Mutating a nanobody against a RelE/StbE family toxin

The target is an addiction module toxin of the RelE/StbE family, from the Terrabacteria group.

Target sequence: MDYKIEFSKKAKKQFKSLPKLFQERLAPQINALASNPRPRGSIQLSGVEEDVYRIRVGDYRIVYEIYDKILLVWIIEMGHRREVYRKK

Starting nanobody, numbered sequentially along the chain: QVQLVESGGGLVQSGDSLRLSCTASGRDIEIYIMGWYRQAPGKRRELVADIRSFRPPNYADSVKGRFTISRDNTKDTVYLQMNSLKPEDTAVYYCNALDISTGENYWGKGTQVTVSS

Co-folded model of the target and the binder:
Amino acid sequence: MDYKIEFSKKAKKQFKSLPKLFQERLAPQINALASNPRPRGSIQLSGVEEDVYRIRVGDYRIVYEIYDKILLVWIIEMGHRREVYRKK
Amino acid sequence: QVQLVESGGGLVQSGDSLRLSCTASGRDIEIYIMGWYRQAPGKRRELVADIRSFRPPNYADSVKGRFTISRDNTKDTVYLQMNSLKPEDTAVYYCNALDISTGENYWGKGTQVTVSS
């Protein structure tokens, strides 16, 4: 286990609000980021210079940032996958 | 929509200090890249400093050692402590919040800082 996983305050709230069954489905996917923070299917988000990625698990997405220098994965937010980001 | 309100600008003498504050409207600033930008007349808006969790603050070369960005996540407020002010620091200072999940920037209306010699 190479990277430490930390949750933002927002991500902790979002995770706790999920049904238990889905918490059980998401947790292994989040934990796997510790050994492979850029798995196949991860997408680097554009529009920012930081190493920000998204993975999807069923209808949910997890947005996180990678800090390679300190071996940290920071879980920023998660939520129900929408087909389109709200952008004007 | 994130609303940002700056305060603390004013007219000061060269060598003085000033502290700017920027409060987000009830939003948790922890997950944003929070920053200060400035724009002098006839010049492009430039980054002064930004702050993000889990990495050191970033500063423009022209202010390094004189300015300090900090934040208080419990108050959703970011600060810019400006020491040893120079006439060249005269500008409108803008607070910025960047939502890294969407790429959206949110800007305050700005606060004027004027440094006389």

All structures and binding effects here are computed predictions, not measurements.

What consequence does G103L have for the nanobody's predicted binding? It becomes much weaker. G103, in CDR3, has no lasting contact with the target, and with leucine the complex cannot be modelled reliably. Contacts do not explain the loss, though the loop may need glycine's small size or flexibility. The starting nanobody remains the working design.

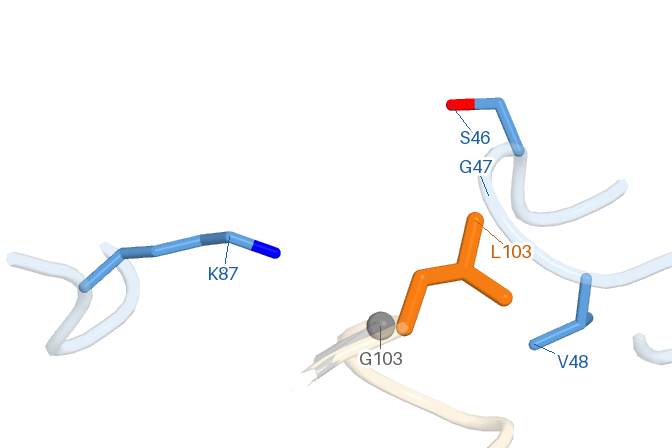
G103L laid onto the earlier pose near target G47 and V48, with the old side chain gray, the new one orange and target residues blue. The close-ups each come from a single predicted structure, whose polar contacts are dashed; a bond that most other predictions lack is treated as absent in the text.

Is predicted binding enhanced by the E30D variant? No, it is diminished. In CDR1, E30 rests against target S8 and W74 and hydrogen bonds to the backbone of target K9. Aspartate keeps the charge but is one carbon shorter, and it yields no dependable pose. The lost reach may matter in this setting, and E30 stays.

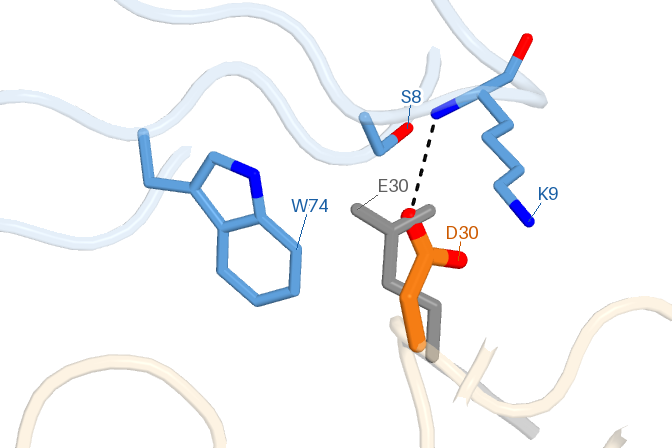
E30D with target S8, K9 and W74.

What would L98R be expected to do to binding strength? Probably strengthen it. L98, in CDR3, lies against target V48, whereas arginine finds no steady partner. Binder R52 also leaves target W74, and binder I100 leaves V48. These contacts do not account for the gain, although added positive charge may suit a surface carrying target E49 and E50. L98R enters the working design.

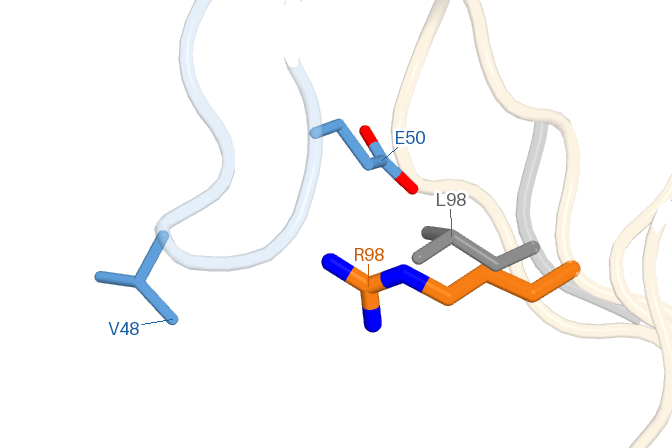
L98R with target V48 and E50.

How does I33R affect modelled binding? It becomes stronger. In the working design, I33 of CDR1 has no consistent target contact, while arginine forms a salt bridge with target E49. A long, positive side chain plausibly makes use of an acidic loop that isoleucine cannot pair with. I33R is carried forward.

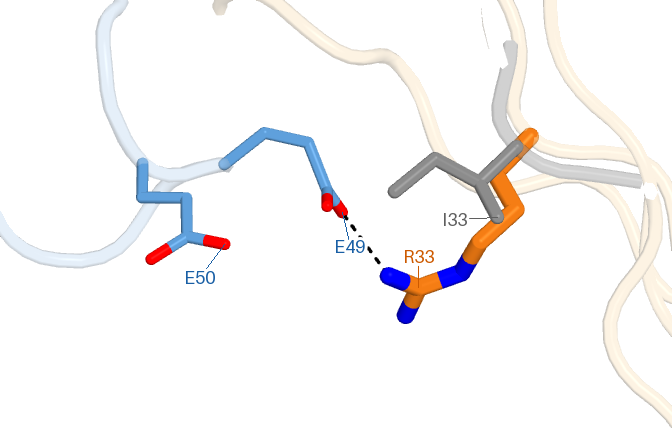
I33R with target E49 and E50.

Does I100Y enhance predicted binding? No, it diminishes it greatly. I100, in CDR3, touches target E49 and W74, while tyrosine lies against target V52 and I76. Binder I31 loses W74, binder R52 loses a salt bridge with E49, and binder D99 comes close to the like charge of target E77. The bulky ring seems to unsettle its neighbours, and the mutation is dropped.

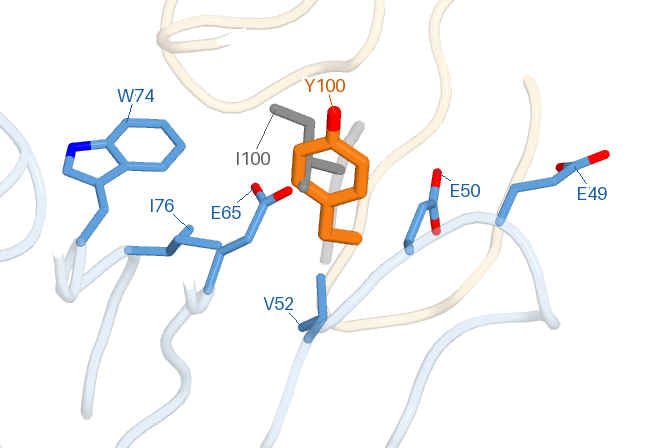
I100Y with target E49, V52, W74 and I76.

What should we expect from E30D+S53L+I100L? Probably much stronger binding. D30 keeps the glutamate's contacts and adds a backbone hydrogen bond to target W74. In CDR2, L53 stays against W74 but gives up the serine's backbone hydrogen bond to target Y67. L100 trades target E49 and W74 for V48, E50, V52 and I76, a largely hydrophobic set that suits leucine. Binder R33 moves its salt bridge from E49 to E50, binder R52 leaves E49 and settles against target E65, and binder I31 loses W74.

This variant cannot divide the credit among its mutations, but it shows that E30D, unfavorable alone earlier, can belong to a favorable combination. All three join the working design.

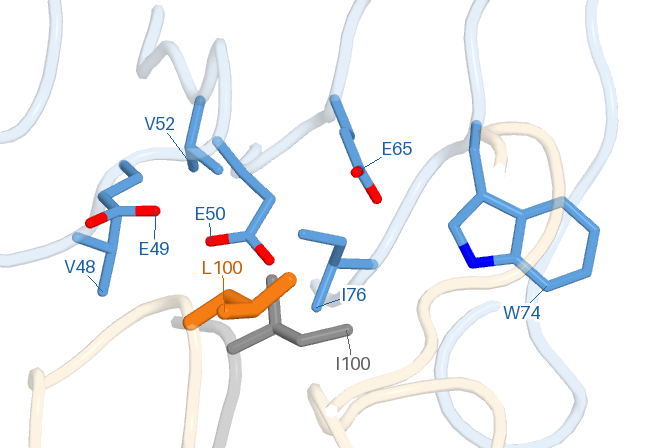
I100L with target V48, E50, V52 and I76.

What consequence does R55K+L100G+G103I have for computed binding? It becomes far weaker, with no trustworthy pose. R55, in CDR2, forms a salt bridge with target E50, which the shorter lysine might reach less well. Glycine removes the hydrophobic side chain at binder position 100, and isoleucine adds bulk where G103 only grazes target V48. Any of these could be responsible, and none is kept.

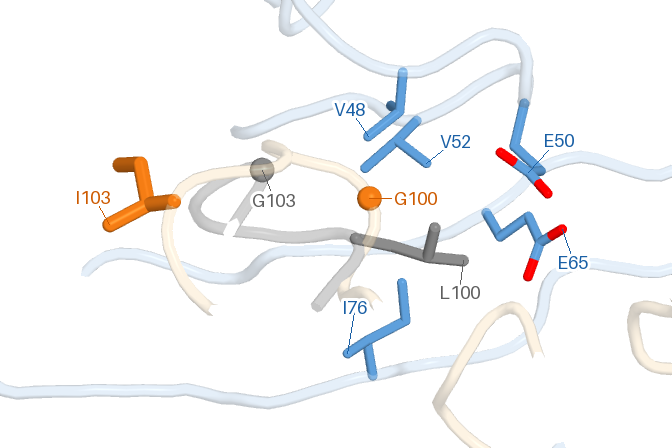
L100G and G103I laid onto the earlier pose, with target V48, E50, V52 and I76.

Is modelled binding enhanced by R33T+N58K+L100I? No, it is sharply diminished. T33 loses the arginine's salt bridge with target E50, and I100 retains only target I76 among the leucine's partners. Position 58, in CDR2, makes no steady contact as either residue. Binder D30 also loses its backbone bond to target W74, and binder I31 leaves target K10. The changes at 33 and 100 are the likelier causes, though neither is isolated here. The working design stands.

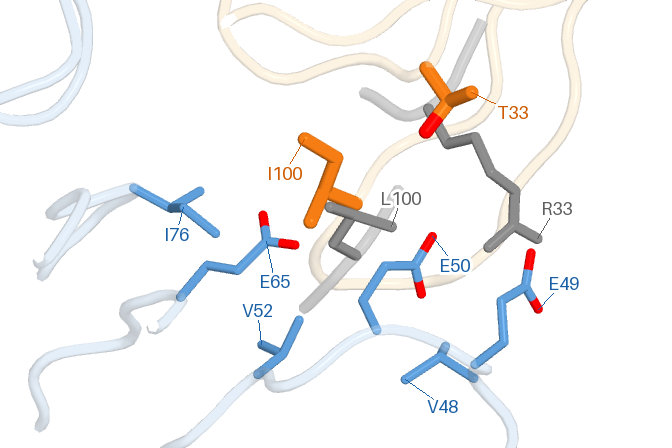
L100I and R33T with target V48, E50, V52 and I76.

What would R55Y+L100Y+S101D be expected to do to binding? Probably weaken it greatly, and the nanobody can no longer be placed with confidence. Tyrosine removes the charge that pairs R55 with target E50, and another ring replaces L100. S101, in CDR3, touches target V63 and hydrogen bonds to target E77, which would tend to repel an aspartate. The blame cannot be apportioned, and the variant is set aside.

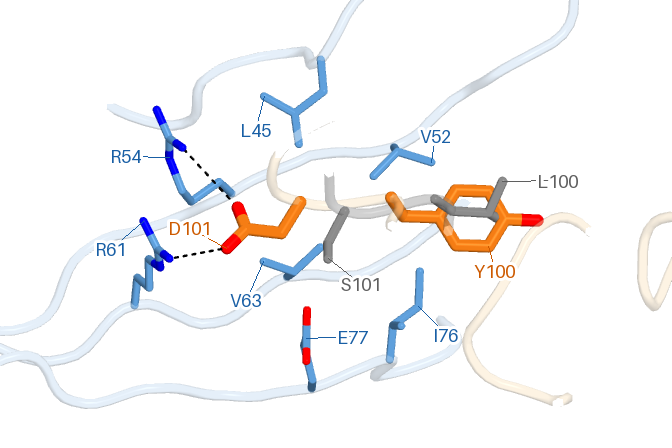
L100Y and S101D with target V52, V63, I76 and E77.

What does L100Y alone do to predicted binding? It becomes much weaker. Tyrosine keeps target I76 and gains E49, but loses V48, E50 and V52. Binder R33 swings from E50 to E49, and binder R52 gains a salt bridge with E49 while losing its close fit against target E65. Tyrosine has now fared badly in place of both isoleucine and leucine, suggesting that the site accommodates this ring poorly. L100 stays.

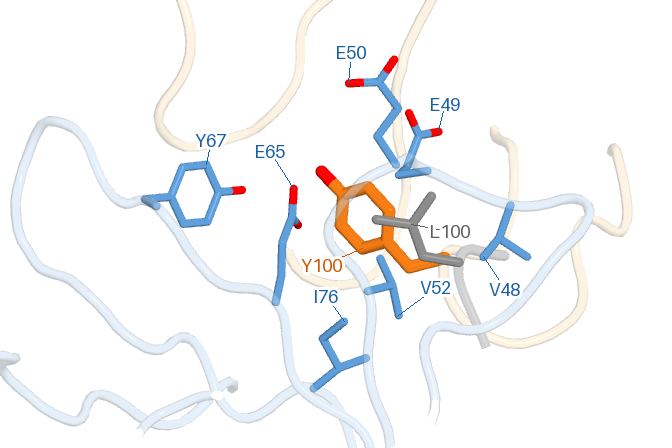
L100Y with target V48, E49, E50, V52 and I76.

Does R52Q enhance computed binding? No, it diminishes it greatly. R52, in CDR2, lies along target E65 and forms a salt bridge with it. Glutamine is shorter and neutral, and gives no reliable pose. That suggests the charge pair helps anchor the nanobody, so R52 is retained.

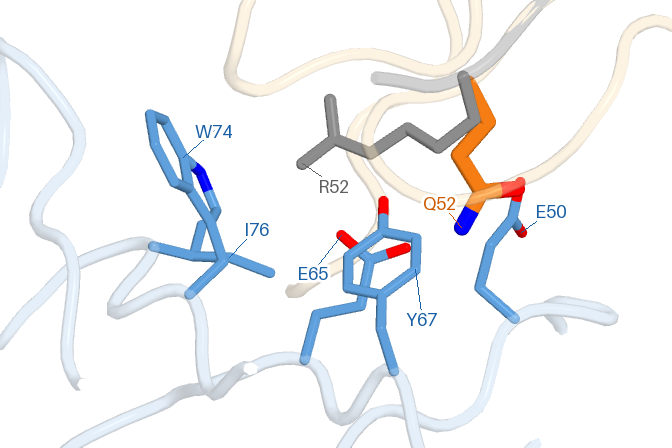
R52Q laid onto the earlier pose, with target E50, E65 and W74.

What should we expect from L100I by itself? Probably far weaker binding. Isoleucine touches target E49, W74 and I76 and makes a backbone-to-backbone hydrogen bond with E49, but loses V48, E50 and V52. In CDR1, D28 switches its salt bridge from target K9 to K13, D30 loses its backbone bond to W74, and I31 leaves target K10.

This reversal isolates leucine's value in the working design, where it remains. The two side chains are the same size, so shape probably matters: isoleucine branches nearer the backbone and may fit the patch less well.

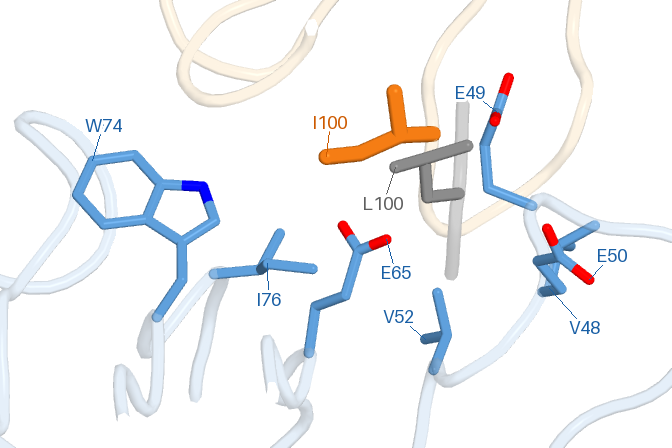
L100I with target V48, E49, V52, W74 and I76.

What consequence does F54Q have for modelled binding? It becomes much weaker. F54, in CDR2, covers target Y67, I70, L72 and W74, while glutamine holds only Y67 and I70. Binder R98 and L100 both lose target V48. Binder R55 gains a salt bridge with target E65, a hydrogen bond to the I66 backbone and contact with Y67, but these apparently cannot replace a ring on a hydrophobic surface. F54 stays.

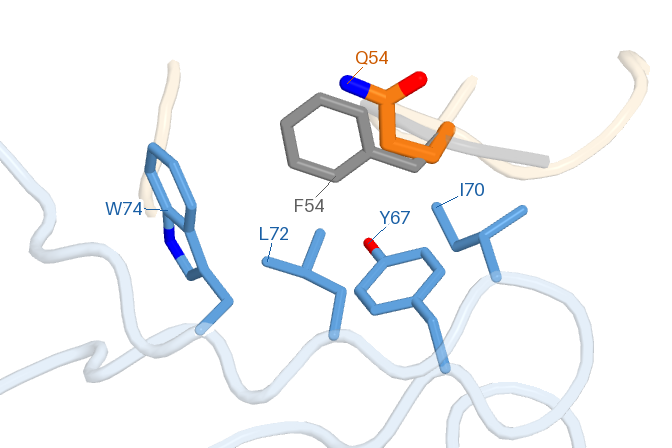
F54Q with target Y67, I70, L72 and W74.

Is predicted binding enhanced by D28N+L53M+F54L? No, it is greatly diminished, and the pose is uncertain. Asparagine removes the charge pairing D28 with target K9, methionine alters the side chain beside target W74, and leucine replaces the flat ring of F54. Hydrophobic character alone may be insufficient in CDR2, but the lost charge could equally be responsible. None is adopted.

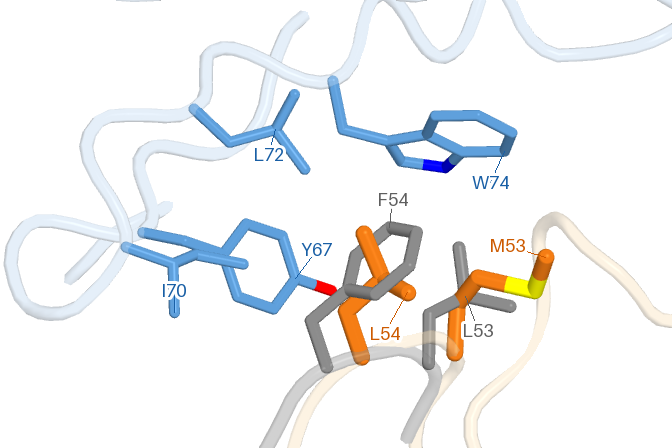
F54L and L53M with target Y67, I70, L72 and W74.

What would D28K+I31V+F54Y be expected to do to binding? Probably weaken it. K28 still touches target K9 but can form no salt bridge with it. The smaller V31 keeps target I76 and loses K10, while Y54 keeps target Y67, I70 and L72 but loses W74. Each mutation gives something up, so none can be singled out, and the working design is unchanged.

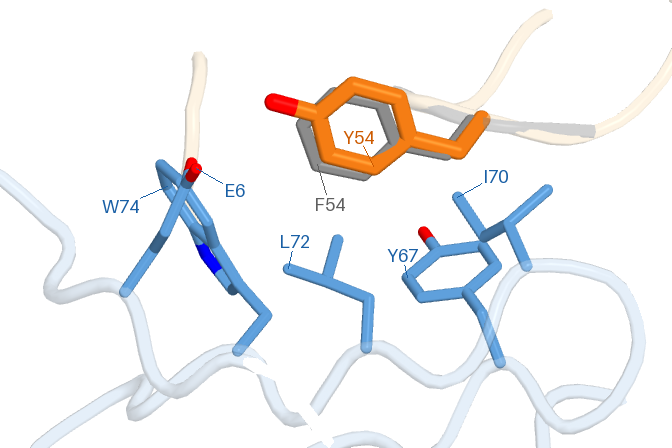
F54Y with target Y67, I70, L72 and W74.

How does S101Y affect computed binding? It becomes much weaker. Serine's contact with target V63 and hydrogen bond to E77 give way to contacts with target V52 and I76 and a hydrogen bond to E65. The nanobody shifts, costing D30 its backbone bond to target W74 and I31 its contact with K10, while R33 and R52 gain salt bridges with target E49 and E50 respectively. The ring is probably too large for serine's place, and S101 is kept.

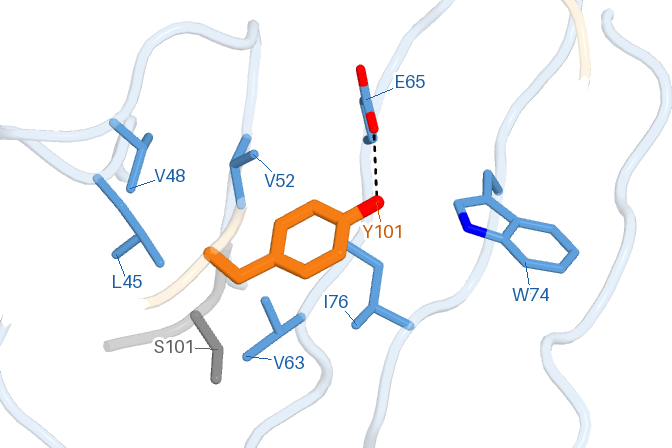
S101Y with target V52, V63, E65 and I76.

Which design is best overall? The one carrying E30D+I33R+S53L+L98R+I100L, which has a confidently modelled interface and is predicted to bind far more strongly than the start.

Final sequence: QVQLVESGGGLVQSGDSLRLSCTASGRDIDIYRMGWYRQAPGKRRELVADIRLFRPPNYADSVKGRFTISRDNTKDTVYLQMNSLKPEDTAVYYCNARDLSTGENYWGKGTQVTVSS

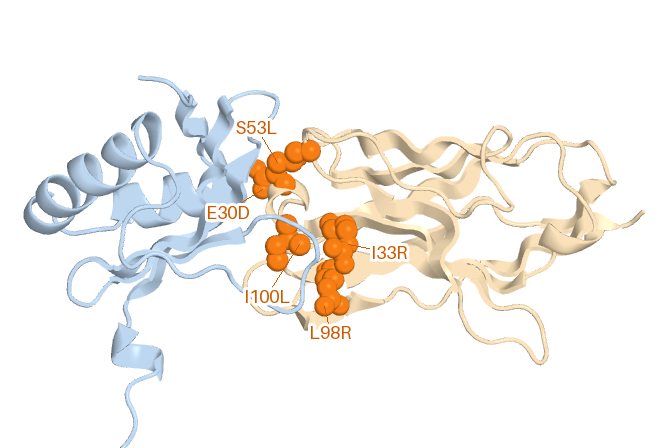
The final complex, with the target pale blue, the binder pale orange and side chains that differ from the start as orange spheres.

What does this target want from a binder? The predictions favor closely fitted hydrophobic side chains on its exposed strands: leucine at binder position 100 against target V48, V52 and I76, and phenylalanine at 54 across target Y67, I70, L72 and W74. Binder L53 and I31 extend that cover, though their separate worth is untested.

Around this core, they favor complementary charge. Binder R52 pairs with target E65, binder R33 and R55 with E50, and binder D28 with K9. In the final model, binder R98 touches target V48 and hydrogen bonds to the G47 backbone, binder D30 sits by target S8, K9 and W74, and the small, polar S101 bonds to target E77.

The predictions argue against tyrosine at binder position 100 or 101, isoleucine at 100, glutamine at 52 or 54, and leucine in place of G103. New salt bridges are no guarantee of improvement when they come at the cost of the hydrophobic fit.